Researcher: The target is the ADP-ribose pyrophosphatase YjhB, a NUDIX family protein from Actinomycetes.

Target sequence: MTLEVPSSLPRTRRTAEHKVFQNEFIAVYNDDVLIAGAFPAQFLRIVEREGKPGAAVLARCRGQYALVLNDRYPTGDWEWGIPRGFAHSGDPEHTAREELAEELGGLPRELVPLGIVTPNSGLLAARVHLYLAEFDAEVAAPVDSAEIAMVRWIGLPELYAEIVDGRITDAFTLSALTQATARGLLG

Starting minibinder: SGGYYTVVFNEESVDFFVENADEMYEGFSDLFDNMMASGRLSEDDIADLDELDEILKELYAKAKAGEFGEEQRALFIKFYEESFELYEKAMLN

The predicted pose of the binder on its target:
């Protein structure tokens, strides 16, 4: 076991929960904790959709991979990335199919799990399930074009070139590609 | 570190220690054992940790005896600050 975690390591423990903001999408807490079981502190924690896991999907059709273009208000940038969404239920596979239907306009022939990514585990209580989706055609018919401005299907060499050139920074895209590669599913 | 937190060095921390002395003593004692085992502390830091461990025992005894006045409260704040500095060396870096 190369990456064992000793059970004796001290853990941060919550002593009181303090919700400081909530809307229909998220709750923000500033909890009282004991850092390493000892040091009183206030620790910021963001919970999306009541803790329901999200999904992100690497869609492919005969060696071409789907990217969608989003206007990312928080960063102020247009961003190319794979379809991704928040859960409305506790079933991440169902969420993945919903996002494909909404953001690409089609459903896959096959959906293969690629594991989980933790987007920012020092702040977000979030696990996002990654999937590889096999399509029979390069669909590009998003249901809400105001949310998804463009869809593009590109081959793997071009995808890697775009990553190297800094035009793809989306963590879910990079994570799904890494997982697919490590599992021998890419290429 | 990867967390978004603010450590609290104030009278509320002291009050929490006094009110939860057994739990806090165990928490610090376990932490100090892990810091000692970390391999990240110099010989001087280990000596400082041994001194802090003795201070912890004194503060605990005073809390249990109901003898936690202004002197002990000031000593706890200093103990807490110094312990956190060593913790950062051993456990966060």
């Amino acid at each position: 076991m190369t990456l064992e975690v000793p059970s004796s390591l001290p853990r941060t423990r919550r002593t009181a929960e303090h919700k400081v903001f909530q809307n229909e999408f998220i709750a923000v807490y500033n909890d009282d904790v004991l850092i390493a079981g000892a040091f009183p502190a206030q620790f910021l924690r963001i919970v999306e959709r009541e803790g329901k896991p999200g999904a992100a999907v690497l869609a492919r059709c005969r060696g071409q991979y789907a990217l969608v273009l989003n206007d990312r208000y928080p960063t102020g940038d247009w961003e190319w990335g794979i379809p991704r969404g928040f859960a409305h239920s506790g079933d991440p596979e169902h969420t993945a199919r919903e996002e494909l239907a909404e953001e690409l306009g089609g459903l896959p022939r096959e959906l293969v799990p690629l594991g989980i990514v933790t987007p920012n585990s020092g702040l977000l209580a979030a696990r996002v399930h990654l999937y590889l989706a096999e399509f029979d055609a390069e669909v590009a018919a998003p249901v809400d074009s105001a949310e998804i401005a463009m869809v593009r299907w590109i081959g793997l060499p071009e995808l890697y070139a775009e990553i190297v050139d800094g035009r793809i920074t989306d963590a879910f895209t990079l994570s799904a590609l890494t997982q697919a590669t490590a599992r021998g599913l890419l290429g | 570190s990867g967390g978004y937190y603010t450590v609290v060095f104030n009278e509320e921390s002291v009050d929490f220690f006094v009110e939860n002395a057994d739990e806090m003593y165990e928490g610090f004692s376990d932490l100090f054992d892990n810091m000692m085992a970390s391999g990240r502390l110099s010989e001087d830091d280990i000596a400082d940790l041994d001194e802090l461990d003795e201070i912890l025992k004194e503060l605990y005894a005073k809390a249990k005896a109901g003898e936690f006045g202004e002197e002990q409260r000031a000593l706890f704040i200093k103990f807490y600050e110094e312990s956190f500095e060593l913790y950062e060396k051993a456990m966060l870096n």

Modeller: All the structures and binding outcomes discussed here are computed, and none is measured.

Researcher: In the binder's strand, T6 makes a backbone hydrogen bond with target Q42. What does T6→E do?

Modeller: It is predicted to be harmless, with no clear gain, so the starting design remains the reference for comparison. E6 keeps the bond, which joins main-chain atoms and probably leaves some freedom in the side chain.

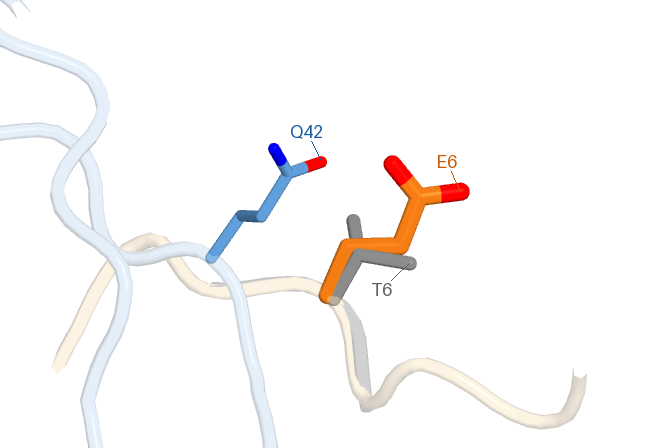
T6→E beside target Q42, with the old side chain in gray, the new one in orange and the target in blue. Here and below, any dashes link polar atoms that lie close in one sampled model; the text follows the consensus of the predictions, so the two can differ.

Researcher: Binder Y4, in the loop before that strand, pairs its backbone with target L44 and rests against L44, G122 and L123. What about Y4→D?

Modeller: This variant is predicted to bind worse and is set aside. No reliable bound arrangement emerges, so its contacts are unknown. A short, charged aspartate is presumably a poor substitute for a ring on this largely nonpolar patch.

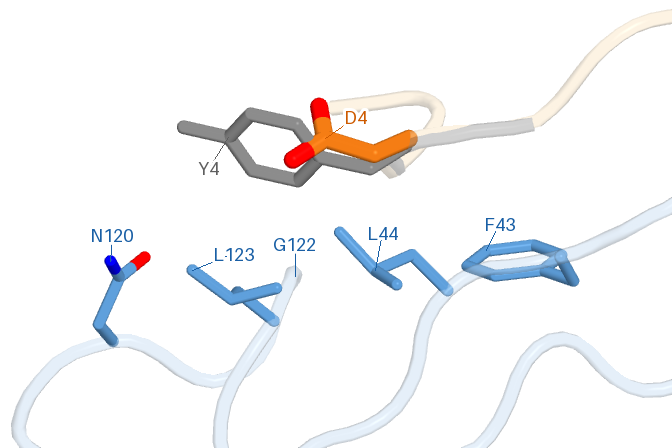
Y4→D with target F43, L44, N120, G122 and L123.

Researcher: And T6→D, at the binder position that pairs with target Q42?

Modeller: The predicted effect is negative, and T6 stays. The backbone bond survives, but other contacts shift: binder V8 leaves target A41, and binder Y87 leaves target I35. Since glutamate is tolerated, charge alone is an unlikely cause. Aspartate's low preference for strands may be responsible.

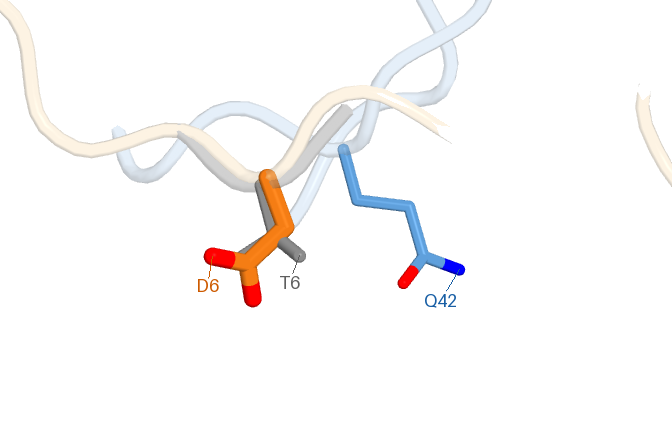
T6→D beside target Q42.

Researcher: In the binder's first helix, S13 touches target P10's counterpart on the strand, P40, while N34 touches target P10 and hydrogen-bonds to the backbone of target S8. How do S13→T and N34→D fare together?

Modeller: The pair is predicted to weaken binding and is dropped. T13 still meets P40, but D34 only grazes S8 and P10. Aspartate lacks asparagine's hydrogen-bond donor, which could explain the missing bond, though neither mutation is seen alone.

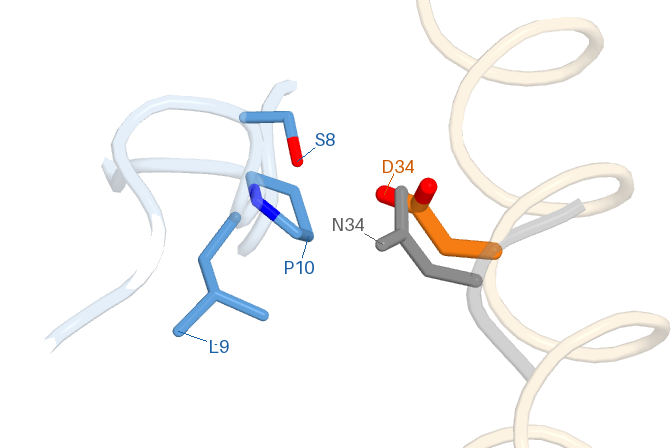
N34→D with target S8, L9 and P10.

Researcher: Binder Y4 lies on target L44, G122 and L123, and S83, in the binder's third helix, touches target F39. What comes of Y4→N with S83→V?

Modeller: This is computed to be strongly unfavorable, so neither is kept. The binder's placement is too uncertain to read contacts from. A small polar residue again replaces the tyrosine, and valine might crowd F39, but their shares cannot be separated.

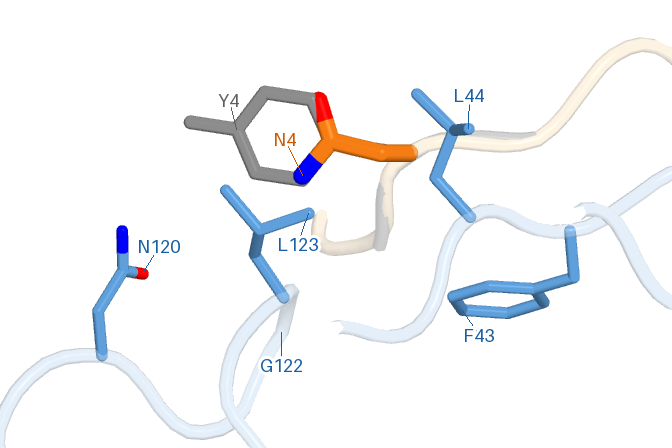
Y4→N with target F43, L44, N120, G122 and L123.

Researcher: What if the binder takes T6→V, opposite its backbone partner, target Q42?

Modeller: The predicted effect is neutral, leaving the reference unchanged. V6 holds the same bond. Valine is branched like threonine and comfortable in strands, so the hydroxyl seems dispensable.

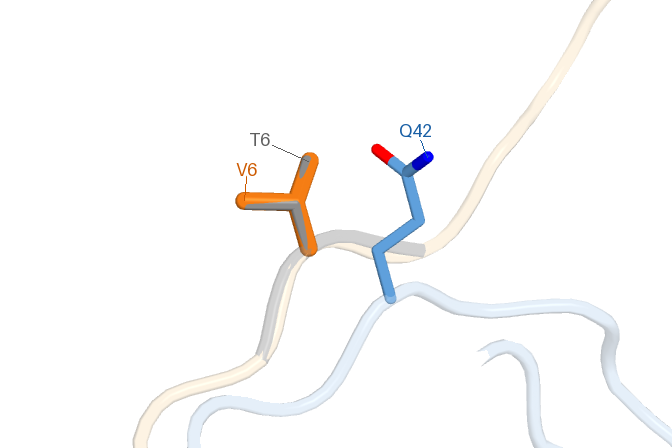
T6→V beside target Q42.

Researcher: G27, in the binder's first helix, only brushes target A36, G37 and A38. What does G27→N do?

Modeller: It is predicted to strengthen binding, and this variant becomes the reference. N27 sits against G37 and hydrogen-bonds to its backbone. Binder M24 moves from target P40 to A38, as does the hydrogen bond from binder Y80. The amide probably helps by reaching a loop backbone that glycine cannot, and replacing glycine may also steady the helix.

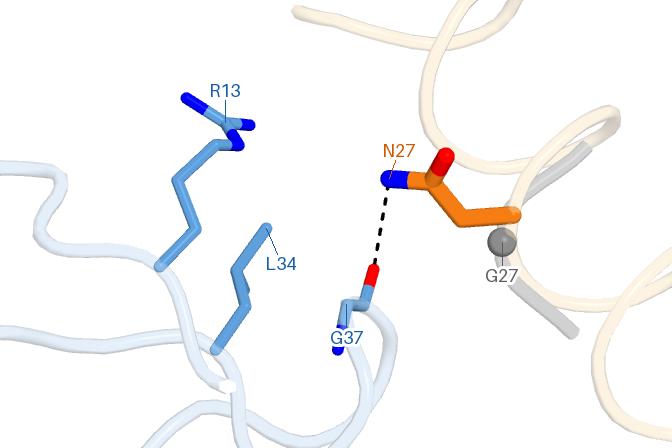
G27→N with target R13, L34 and G37.

Researcher: Now take Y4→L with N27→Q. Binder Y4 covers target L44, G122 and L123, and N27 bonds to target G37.

Modeller: Together they are predicted to be harmless, but no better, and are not adopted. L4 keeps the backbone bond to L44 and the packing on G122 and L123, while Q27 touches G37 without a hydrogen bond. A sizeable nonpolar residue may be enough at position 4, and the G37 bond may not be essential. However, one mutation could be masking the other, and binder F9 also gains contact with target F39 and P40.

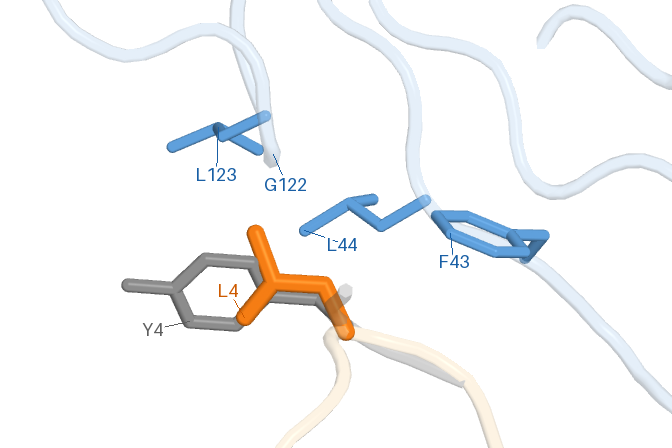
Y4→L with target F43, L44, G122 and L123.

Researcher: Y87, in the binder's third helix, spreads across target I35, A36 and F39. How does Y87→V turn out?

Modeller: It is predicted to bind much worse, so the tyrosine stays. V87 reaches only F39, giving up I35 and A36. The likely reason is size, because valine cannot span this hydrophobic surface. Its branching also suits a helix less well.

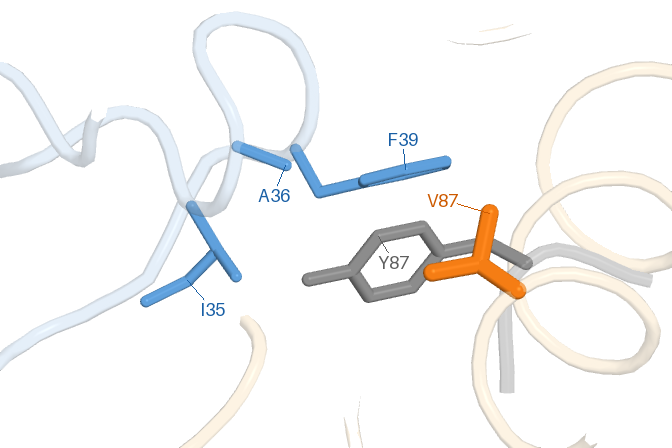
Y87→V with target I35, A36 and F39.

Researcher: G2, in the binder's opening loop, skims target G122, and E23, in its first helix, forms a salt bridge with target R13. What about G2→T plus E23→V?

Modeller: Predicted binding is about the same, and the reference stands. T2 still hardly meets G122, and V23 has no lasting target contact. The salt bridge may be worth little, as is common for exposed ones, unless T2 somehow compensates.

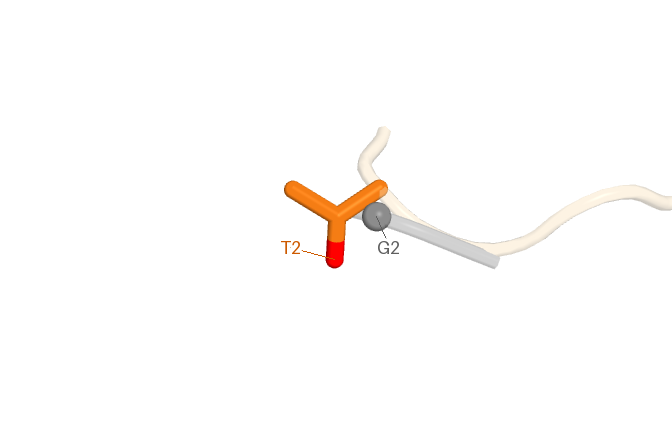
G2→T, with no target residue near enough to be drawn.

Researcher: D30, in the binder's first helix, has no stable contact with the target. Does D30→E matter?

Modeller: The mutation is computed to be neutral and is left out. E30 finds no partner either, as might be expected from merely lengthening an acid. Binder Y80 loses its hydrogen bond to target A38 at no evident cost.

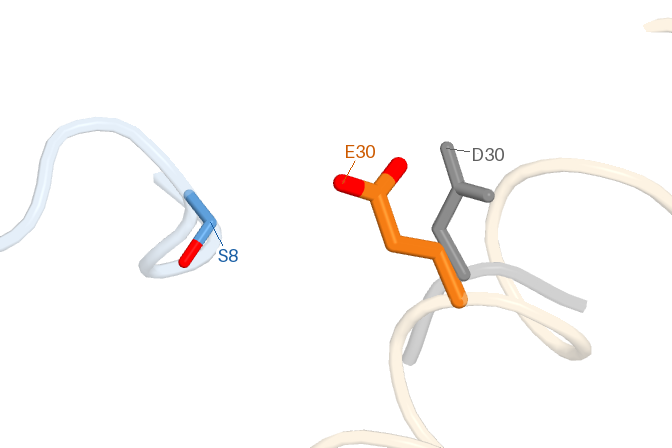
D30→E near target S8.

Researcher: V7, in the binder's strand, makes only glancing contact with target P40 and A41. What happens with V7→L?

Modeller: The predicted effect is positive, and L7 joins N27 in the new reference. Leucine scarcely touches those residues either, so its own contacts do not explain the gain. Binder F9 now meets target F39 and binder S13 meets target P40, while binder Y80 releases target A38 and F39. Perhaps the larger side chain adjusts how the binder's strand sits against its helices.

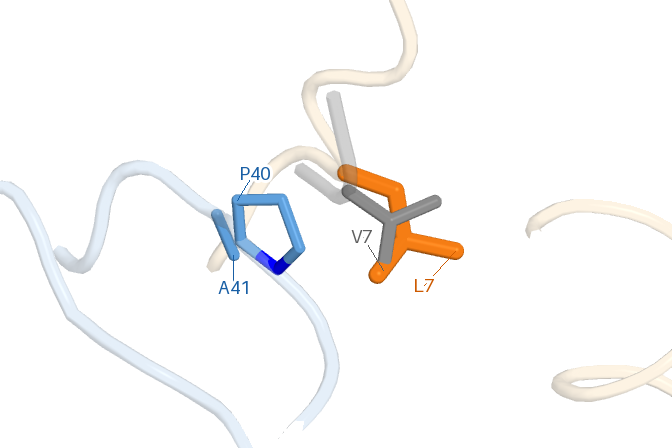
V7→L with target P40 and A41.

Researcher: Just after the strand, binder V8 bonds backbone to backbone with target P40 and leans on target A41 and Q42. What does V8→K give?

Modeller: It is computed to be neither favorable nor unfavorable, so the reference keeps V8. K8 preserves those contacts, packs against P40 and adds a salt bridge to target D32. Binder F9 loses target F39, while binder Y80 regains it. These trades, or the cost of stripping water from the charges, may cancel any benefit.

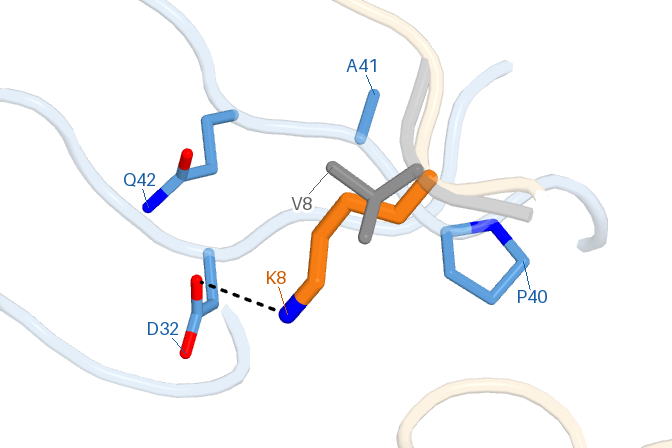
V8→K with target D32, P40, A41 and Q42.

Researcher: In the same binder loop, F9 rests on target F39. What about F9→L?

Modeller: This is predicted to be harmless, though it brings no advantage and is not retained. L9 has no persistent target contact, while binder V8 and M24 pick up target P40. The ring contact appears optional, possibly because neighbors compensate.

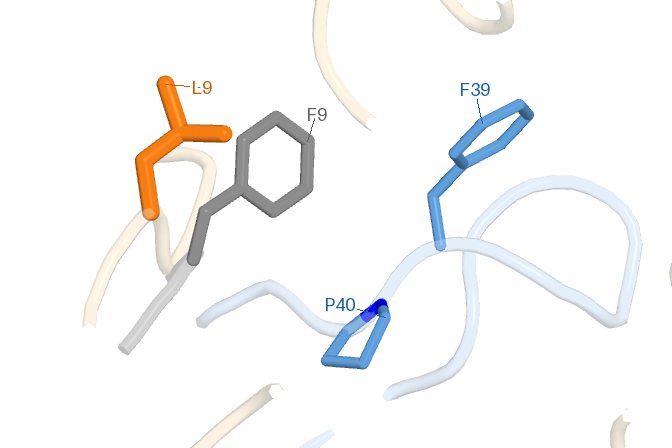
F9→L with target F39 and P40.

Researcher: And V8→D, where the binder's valine pairs with target P40 and touches A41 and Q42?

Modeller: That is predicted to be harmful, and it is discarded. D8 keeps the backbone bond but loses the packing on A41 and Q42, and binder F9 comes away from target F39. Valine and lysine both offer nonpolar surface that aspartate lacks, and nearby target D32 may repel another acid.

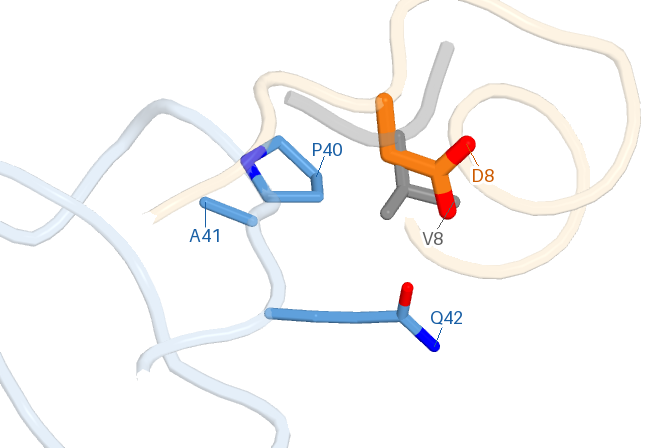
V8→D with target P40, A41 and Q42.

Researcher: Suppose V8→K comes with F68→M. Binder V8 contacts target P40, A41 and Q42, while F68 sits in a binder loop without a regular target partner.

Modeller: The combination is computed to be favorable, and both mutations enter the reference. K8 bridges to target D32 and holds the valine's contacts, while M68 stays off the target. As V8→K alone is neutral, the gain seems to need F68→M, either by itself or in concert with the lysine. Its contacts do not show why, though an effect within the binder's fold is possible.

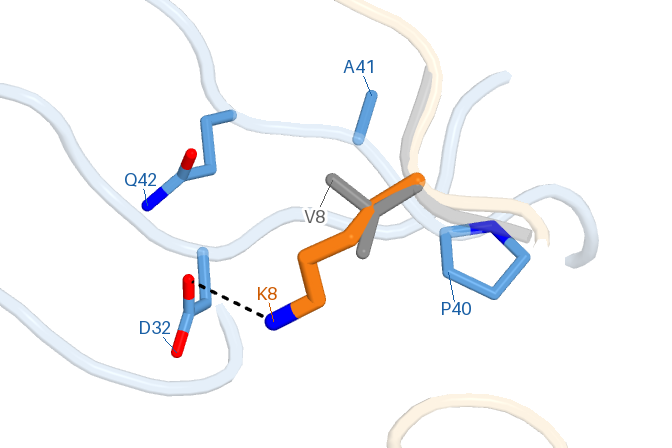
V8→K with target D32, P40, A41 and Q42.

Researcher: E11, in the binder's first helix, has no settled target contact, and M91, in its third, just grazes target P10. What do E11→D and M91→F do?

Modeller: Their predicted effect is negligible, and neither is carried forward. D11 remains without a partner, and F91 only brushes target L9. Both positions are probably too peripheral for these swaps to matter.

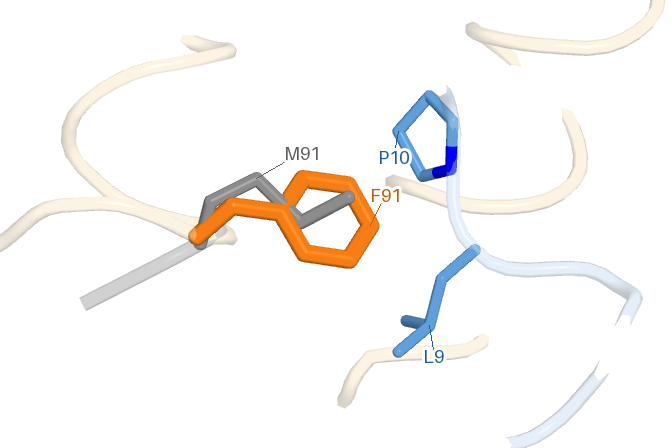
M91→F with target L9 and P10.

Researcher: Which design is best overall?

Modeller: It is the one carrying V7→L, V8→K, G27→N and F68→M. It is predicted to bind far better than the starting design, and its interface is modelled with confidence.

Final sequence: SGGYYTLKFNEESVDFFVENADEMYENFSDLFDNMMASGRLSEDDIADLDELDEILKELYAKAKAGEMGEEQRALFIKFYEESFELYEKAMLN

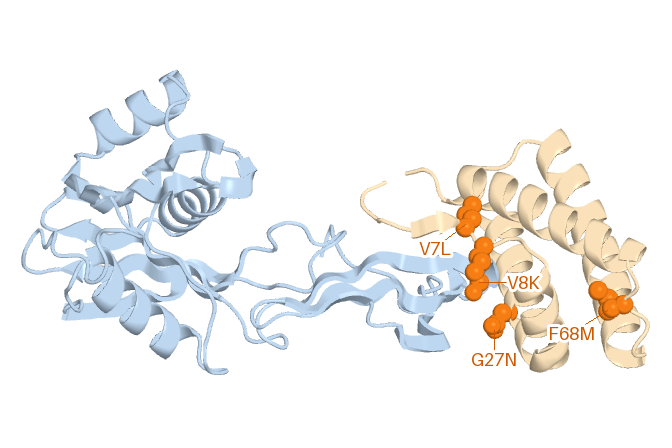
The whole final complex, with the target in pale blue, the binder in pale orange and the side chains that differ from the start as orange spheres.

Researcher: So what does this target want from a binder?

Modeller: The predictions favor backbone pairing along a target strand, with hydrophobic cover beside it. Binder positions 4, 6 and 8 pair with target L44, Q42 and P40, and binder Y5 lies on target I35, A41 and F43. Position 4 suits a large nonpolar side chain, tyrosine or perhaps leucine, against target G122 and L123. Position 6 accepts threonine, valine or glutamate. Position 8 takes valine or lysine, both of which cover target A41 and Q42.

Target F39 is surrounded by binder F28, L31, S83, F84 and Y87, with the clearest evidence for a large side chain at 87. Asparagine is favored over glycine at 27, facing target G37. Leucine at 7 and the K8 and M68 pairing are favored too, apparently in part for indirect reasons.

The predictions argue against aspartate at binder positions 4, 6 or 8, against shrinking Y87 to valine, and against the pairs Y4→N with S83→V and S13→T with N34→D. Salt bridges to target R13 or D32 show no clear benefit by themselves, so preserving the strand pairing and nonpolar packing looks more important than adding charge pairs.